# Mutations in a minibinder against 3-oxoacyl-[acyl-carrier protein] reductase

The target is 3-oxoacyl-[acyl-carrier protein] reductase.

Target sequence: MRLNEEVAIVTGSTTGIGYSIAKQLVKHGVAVVINGRNEEMVKATVLELQALGGNVVGLAKPVECFDTGDELVKLAVKEFGKATILVNNAGMIADQMSYKMSDDAFSDVIDVHVKGTFFCTRPFVQQLKKQRIPGHIINMTSTAGLEGTIGQVNYSAAKAAINGMTWTLAKELQRDHIQVNAIAPAALTNMTRPYIEKARRKAAESGTELPSYWKIGSPDDVADFVIHLFKQENSEESGMIYGVNGTNIVRWHPPYSEPYSLNEHK

Starting binder: SKLRSADTPAGKAFIQLLRQNIRLHGISEYDEAVAVLRDIGDIMDVDEERVQEAIREAEEAGADLSSEKLADILEKMLS

Predicted complex (target, then binder):
Amino acid sequence: MRLNEEVAIVTGSTTGIGYSIAKQLVKHGVAVVINGRNEEMVKATVLELQALGGNVVGLAKPVECFDTGDELVKLAVKEFGKATILVNNAGMIADQMSYKMSDDAFSDVIDVHVKGTFFCTRPFVQQLKKQRIPGHIINMTSTAGLEGTIGQVNYSAAKAAINGMTWTLAKELQRDHIQVNAIAPAALTNMTRPYIEKARRKAAESGTELPSYWKIGSPDDVADFVIHLFKQENSEESGMIYGVNGTNIVRWHPPYSEPYSLNEHK
Amino acid sequence: SKLRSADTPAGKAFIQLLRQNIRLHGISEYDEAVAVLRDIGDIMDVDEERVQEAIREAEEAGADLSSEKLADILEKMLS
């Protein structure tokens, strides 16, 4: 794929991983539509990326609003003539133990992640099919959707739904040359940084290498992997979930089944 | 603050990441498991009593000790 001819929509792209992806796309000549909830942050992000020489516009609107996806695609087409990359990154967390979880904490997480992903995906795919051009969808997921996480029944459910959408869309859109993959990222955050830095200091003081279990990548590492996926020549890989921690990349395979015997006794 | 980093959304995501990295590290010996539990306990300021409980759980696992079991013990230690 020649990136300098692509147009990307990146949801939730004013901070964190979404911002890092948008910035790397700009550096590779991709035109980018920025999205976030906060209008001032969207404007600031657009200006920052334009100062790097990027072709960038933005829309401040929640992804769970029914028409946000339509507006994002229309904006991309109006300004750049097409939309060929969609990164569904917008999300939220409202953690609580299942028996204490409020209705709003559950519903809001489902709305942002599940509805926000589908409401952007549908108009994006419709536009690609209308123009008869190929495209790529990257869905941000989590190991919470693969393994479950205590205190995250809402987030785990939402991310599992995103995995299901990824698998189904990959099968449906194969003939249209639209690839659909997901990334379960690991990234250094402001909350985890002090622990990682303390571990690095301890290893340096001991004259040893940082133990592997402390190695956690950055949002830029996730963005570098996203660029790597788009640059793969002759790759038609679709329906894959990648775990990304720095340069440590894994494939999460679809679930498999095995026989269960009713005659086994314990 | 009395709130642990493990009690926040970012802290829980971090524990899941440590859990995944422990699996990839491939712990097969009790002495290795103890070193991992002590190192993480030290860095994350875990009470010594909780570290000792985690070490006892690794000992009780005996022949069943694996990277998967150690990751389970670690998550419990940090919760």

All structures and effects on binding described here are computed predictions, not measurements.

Round 1. N21V changes an asparagine in the binder's first helix that lies against target Y213 and hydrogen bonds to target N245 and the backbone of K215. The mutation is predicted to destabilize the complex. The variant cannot be placed reliably, but a valine side chain cannot form hydrogen bonds, which probably accounts for the loss.

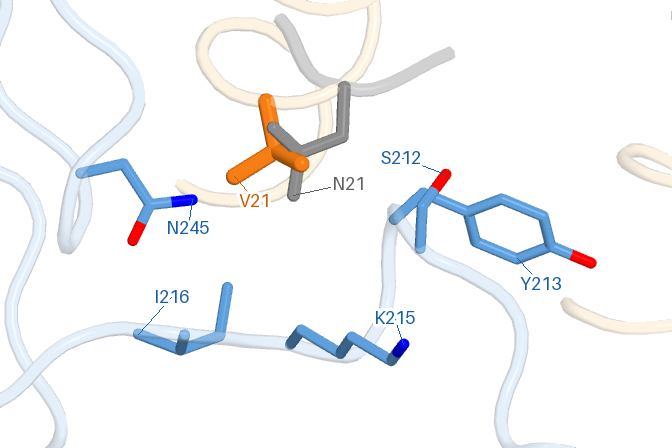
N21V, with the old side chain in gray, the new one in orange, and target residues including Y213, K215 and N245 in blue. In every panel, a dashed line is a polar contact in that particular model; the discussion ignores those that don't recur across predictions.

Round 2. R23Q, on the same helix, replaces an arginine that forms a salt bridge with target E147. The prediction is essentially unchanged, and the parent stays. Glutamine finds no steady partner, and the contacts of binder F14 with target I216 and binder L17 with target A186 also drop out. The salt bridge appears to contribute little.

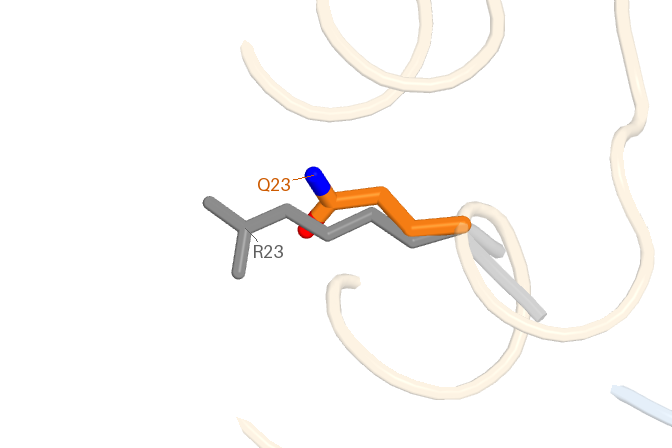
R23Q, with the old binder laid onto the new pose and no target residue near enough to draw.

Round 3. M44D and D45Y come together at the end of helix 2. In the parent, M44 rests against target Y195 and W214, while D45, in the following loop, pairs with target K198. The result is a large predicted loss, with no dependable binding geometry. Putting a charge against aromatic rings and removing a salt bridge could both be costly, and their effects cannot be separated here.

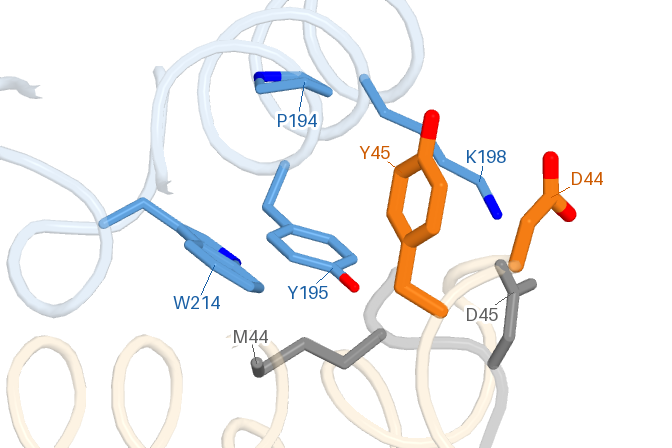
M44D and D45Y laid onto the parent's pose, beside target Y195, K198 and W214.

Round 4. D39Y replaces a helix 2 aspartate that forms a salt bridge with target K202, hydrogen bonds to Y213 and W214, and leans on Y213. The variant comes out far behind in the prediction, and its position on the target is uncertain. Tyrosine presumably cannot reproduce the way a compact carboxylate serves the lysine and both aromatic side chains at once.

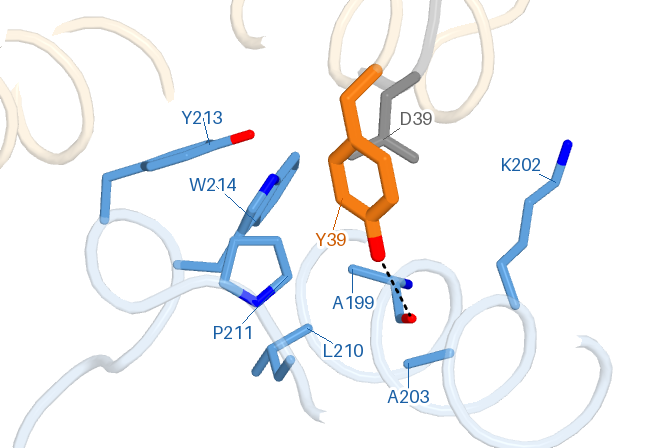
D39Y among target residues including K202, Y213 and W214.

Round 5. D42W alters the aspartate one turn farther along, whose side chain pairs with target K202 and whose backbone hydrogen bonds to target K198. This is a predicted loss. No trustworthy arrangement emerges, so the cause may be the missing charge, the bulk of the indole, or both.

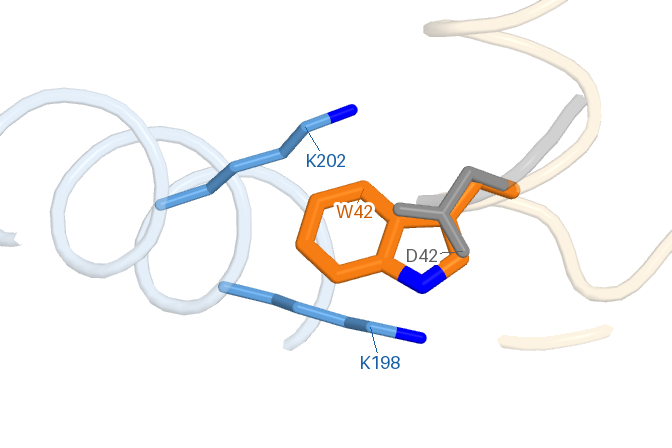
D42W laid onto the parent's pose, next to target K198 and K202.

Round 6. R23H again replaces the arginine that pairs with target E147. It comes out level with the parent in the prediction and is not kept. Histidine makes no lasting contact, although neighboring binder L24 now meets target N248. As with glutamine, the design seems able to spare this salt bridge.

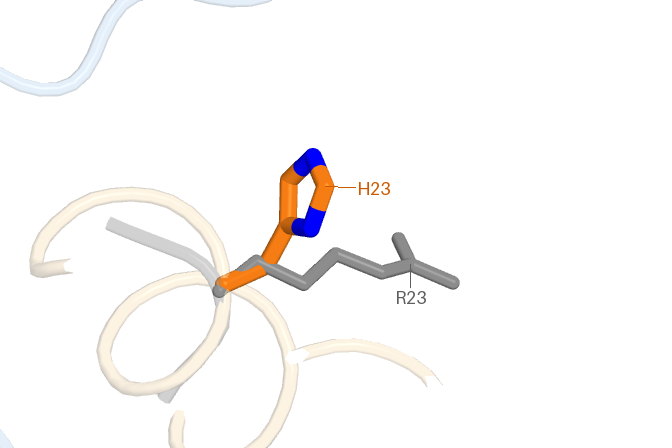
R23H, with the old binder superimposed on the new pose and no target residue within drawing range.

Round 7. D39G removes the side chain that links helix 2 to target K202, Y213 and W214. It is predicted to destabilize the complex severely, and the binder has no clear placement. Glycine offers none of the carboxylate's interactions, and its flexibility may also weaken the helix.

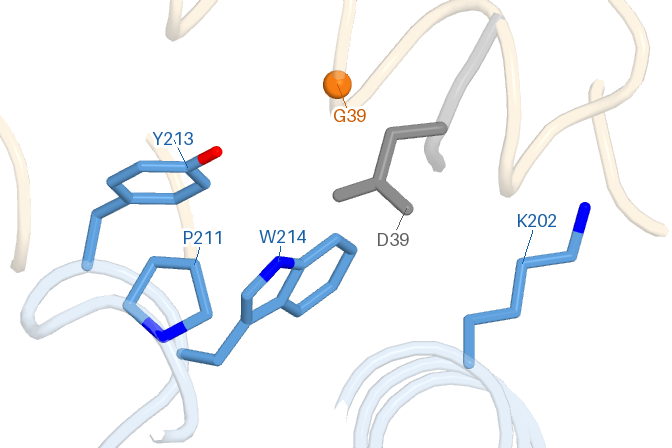
D39G with target K202, P211, Y213 and W214.

Round 8. Q20L changes a helix 1 glutamine that only grazes target T143 and V250. The predicted effect is neutral, so the parent stands. Leucine brushes target W252, and binder L24 gains a contact with target V250. The new side chain probably buries too little surface for its hydrophobicity to matter.

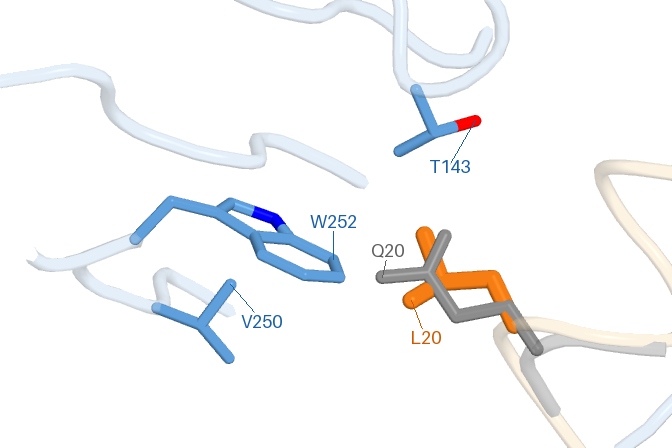
Q20L near target T143, V250 and W252.

Round 9. F14M and L18V alter the hydrophobic face of helix 1, where F14 contacts target T192, Y195, I196, W214 and I216, and L18 touches target W214. The pair gives neither a predicted gain nor a loss and is set aside. Methionine keeps the phenylalanine's partners except I216, and valine still reaches W214. Binder I27 picks up target Y213, while binder L17 and M44 lose target A186 and W214, respectively. The aromatic ring at position 14 looks dispensable, at least in this combination.

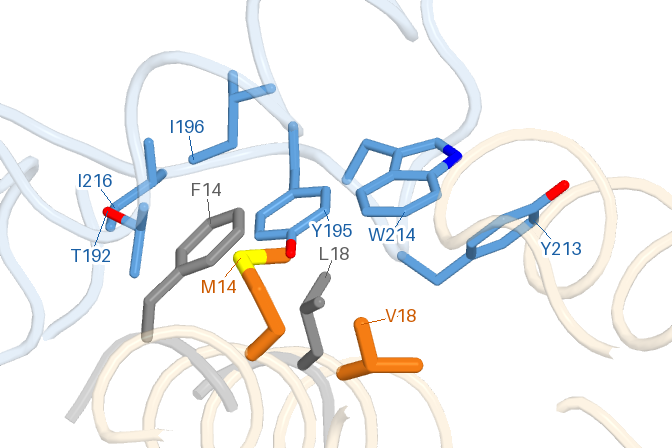
F14M and L18V with target residues including T192, Y195, I196, W214 and I216.

Round 10. D39A trims the aspartate that engages target K202, Y213 and W214 to a methyl group. A large predicted loss follows, with no well-defined complex. Because alanine suits a helix, backbone flexibility is unlikely to be the main trouble at this position, and the missing carboxylate is the better explanation.

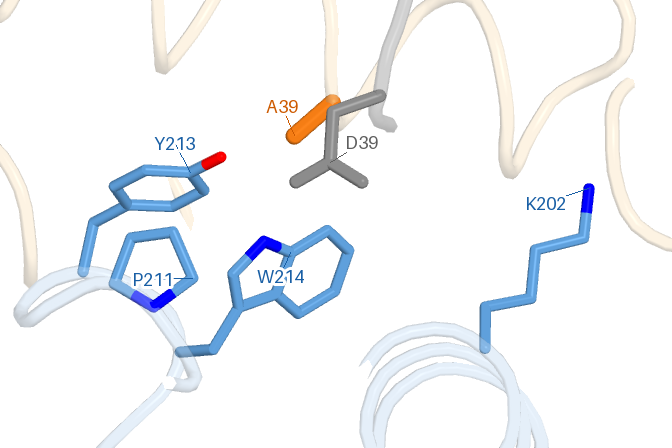
D39A beside target K202, P211, Y213 and W214.

Round 11. D39W puts tryptophan in place of the same aspartate, the partner of target K202, Y213 and W214. It comes out behind in the prediction, though by less than tyrosine, glycine or alanine. The modelled geometry is too uncertain to explain the milder penalty. Small and large replacements all lose, which suggests that the site depends on aspartate's charge and hydrogen bonds.

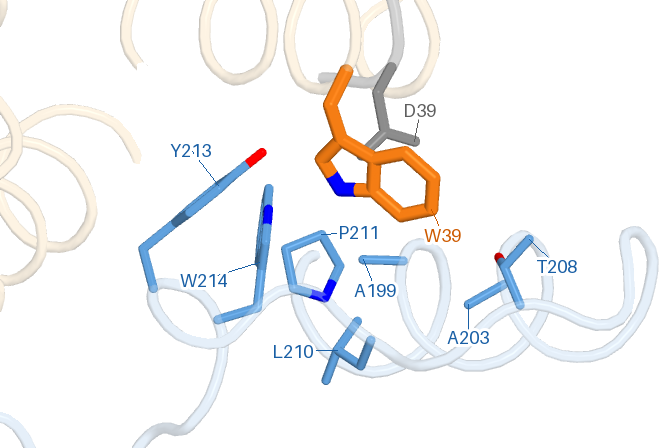
D39W among target residues including A199, L210, Y213 and W214.

Round 12. F14A removes the helix 1 ring that lies against target T192, Y195, I196, W214 and I216. The mutation is predicted to stabilize the complex, and this variant becomes the parent. Alanine touches only Y195, and binder L17 loses target A186, but binder P9, L18 and L24 gain contacts with target M191, Y213 and N248, respectively. A much smaller side chain may let the helix settle better along its length, something the still bulky methionine of round 9 might not allow.

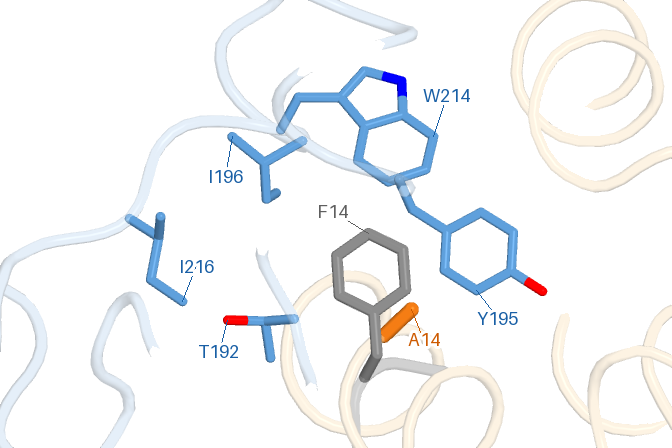
F14A facing target T192, Y195, I196, W214 and I216.

Round 13. V36P, made on the new parent, replaces a helix 2 valine that sits against target Y213. The outcome is a predicted loss. Proline still touches Y213, binder I22 joins it there, and binder E29 and Y30 gain hydrogen bonds to target S212, so the contacts do not explain the result. Proline lacks a backbone amide hydrogen and may strain the helix that carries D39.

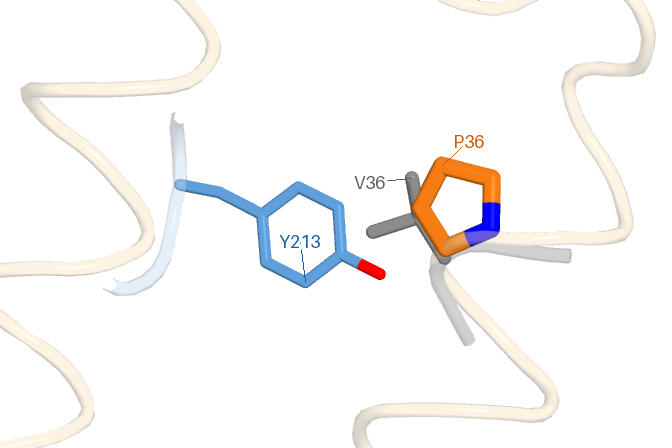
V36P against target Y213.

Round 14. K12R exchanges a helix 1 lysine that contacts target I150 for arginine. The variant comes out ahead in the prediction and is carried forward. Arginine lies against target D95 and G151 and forms a salt bridge with D95, while binder Q20 gains a hydrogen bond to target E147. Since the charge is unchanged, the benefit plausibly comes from the guanidinium group's reach and its fit to a carboxylate.

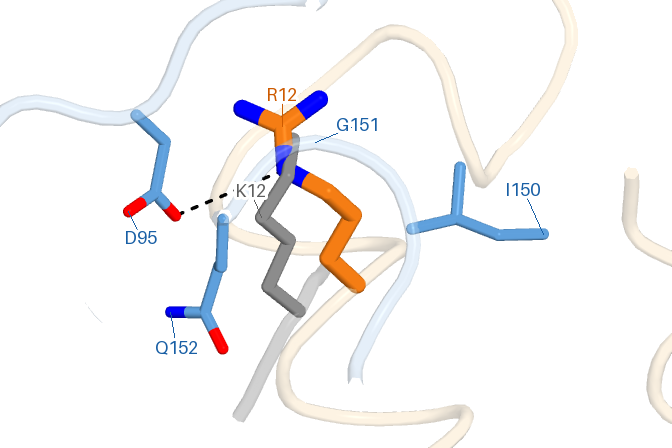
K12R with target D95, I150, G151 and Q152.

Round 15. L3F and S5P both fall in the binder's N-terminal loop, where neither residue holds a steady target contact in the current parent. Together they give a predicted gain, and both are kept. Phenylalanine just skims target Y195 and proline has no consistent partner, so the contacts explain little. Proline might stiffen the loop, but neither mutation can be credited alone.

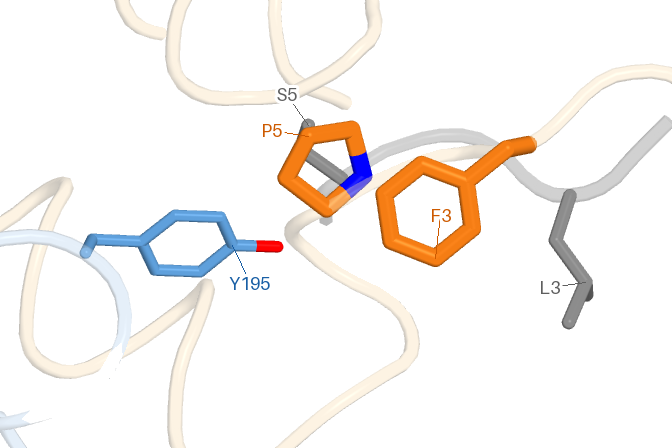
L3F and S5P with target Y195.

Round 16. G11F adds a large ring at a helix 1 glycine that makes only glancing contact with target Y195. It is predicted to destabilize the complex strongly. The ring does lie against Y195, and binder P9 and L17 gain target I93 and I196, respectively, so the loss is not evident from the contacts. One possibility is that the helix needs to approach Y195 closely and the added bulk disturbs its seating.

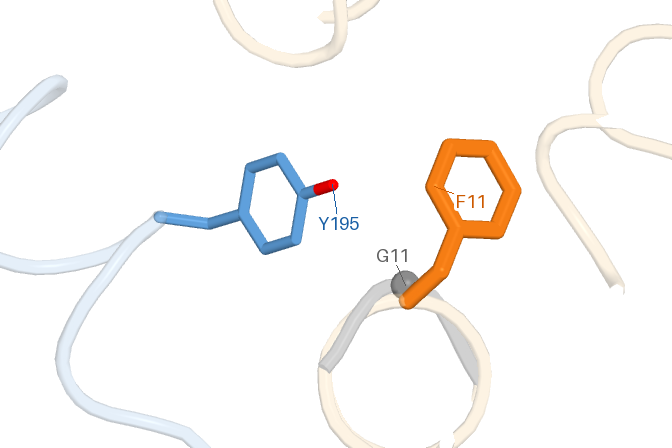
G11F beside target Y195.

The best design is the one from round 15, which carries L3F, S5P, K12R and F14A. It comes out far ahead of the starting binder in the prediction, and its interface is modelled with confidence.

Final binder: SKFRPADTPAGRAAIQLLRQNIRLHGISEYDEAVAVLRDIGDIMDVDEERVQEAIREAEEAGADLSSEKLADILEKMLS

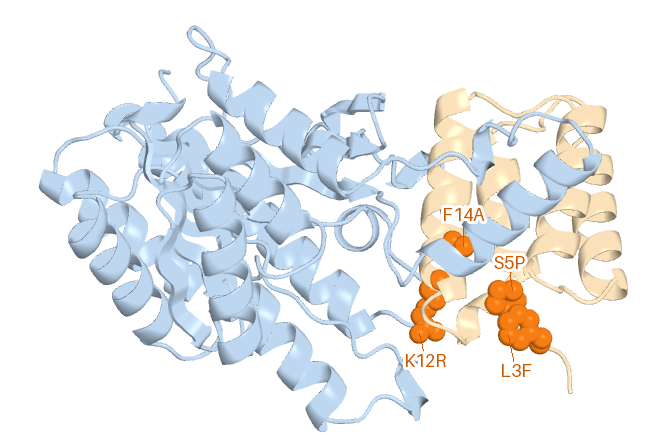
The final complex, with the target in pale blue, the binder in pale orange, and side chains that differ from the start as orange spheres.

The predictions favor a binder that covers target Y195, Y213 and W214 with hydrophobic side chains, here L18, V36, I40, I43 and M44, and secures that patch with specific polar groups. The clearest preference is for aspartate at binder position 39, facing target K202, Y213 and W214. Asparagine at 21 is favored for its hydrogen bonds, aspartate at 42 opposite target K202, and arginine at 12 opposite target D95. Binder M44 and D45 are best retained, and F3 with P5 helps, although each of these is tested only as a pair.

Near target Y195, the predictions favor small residues on helix 1, with glycine at 11 and alanine at 14, while binder positions 20 and 23 tolerate the substitutions tried. The changes to avoid are aromatic bulk at 11 or 14, proline at 36, and loss of the polar side chains at 21, 39 and 42.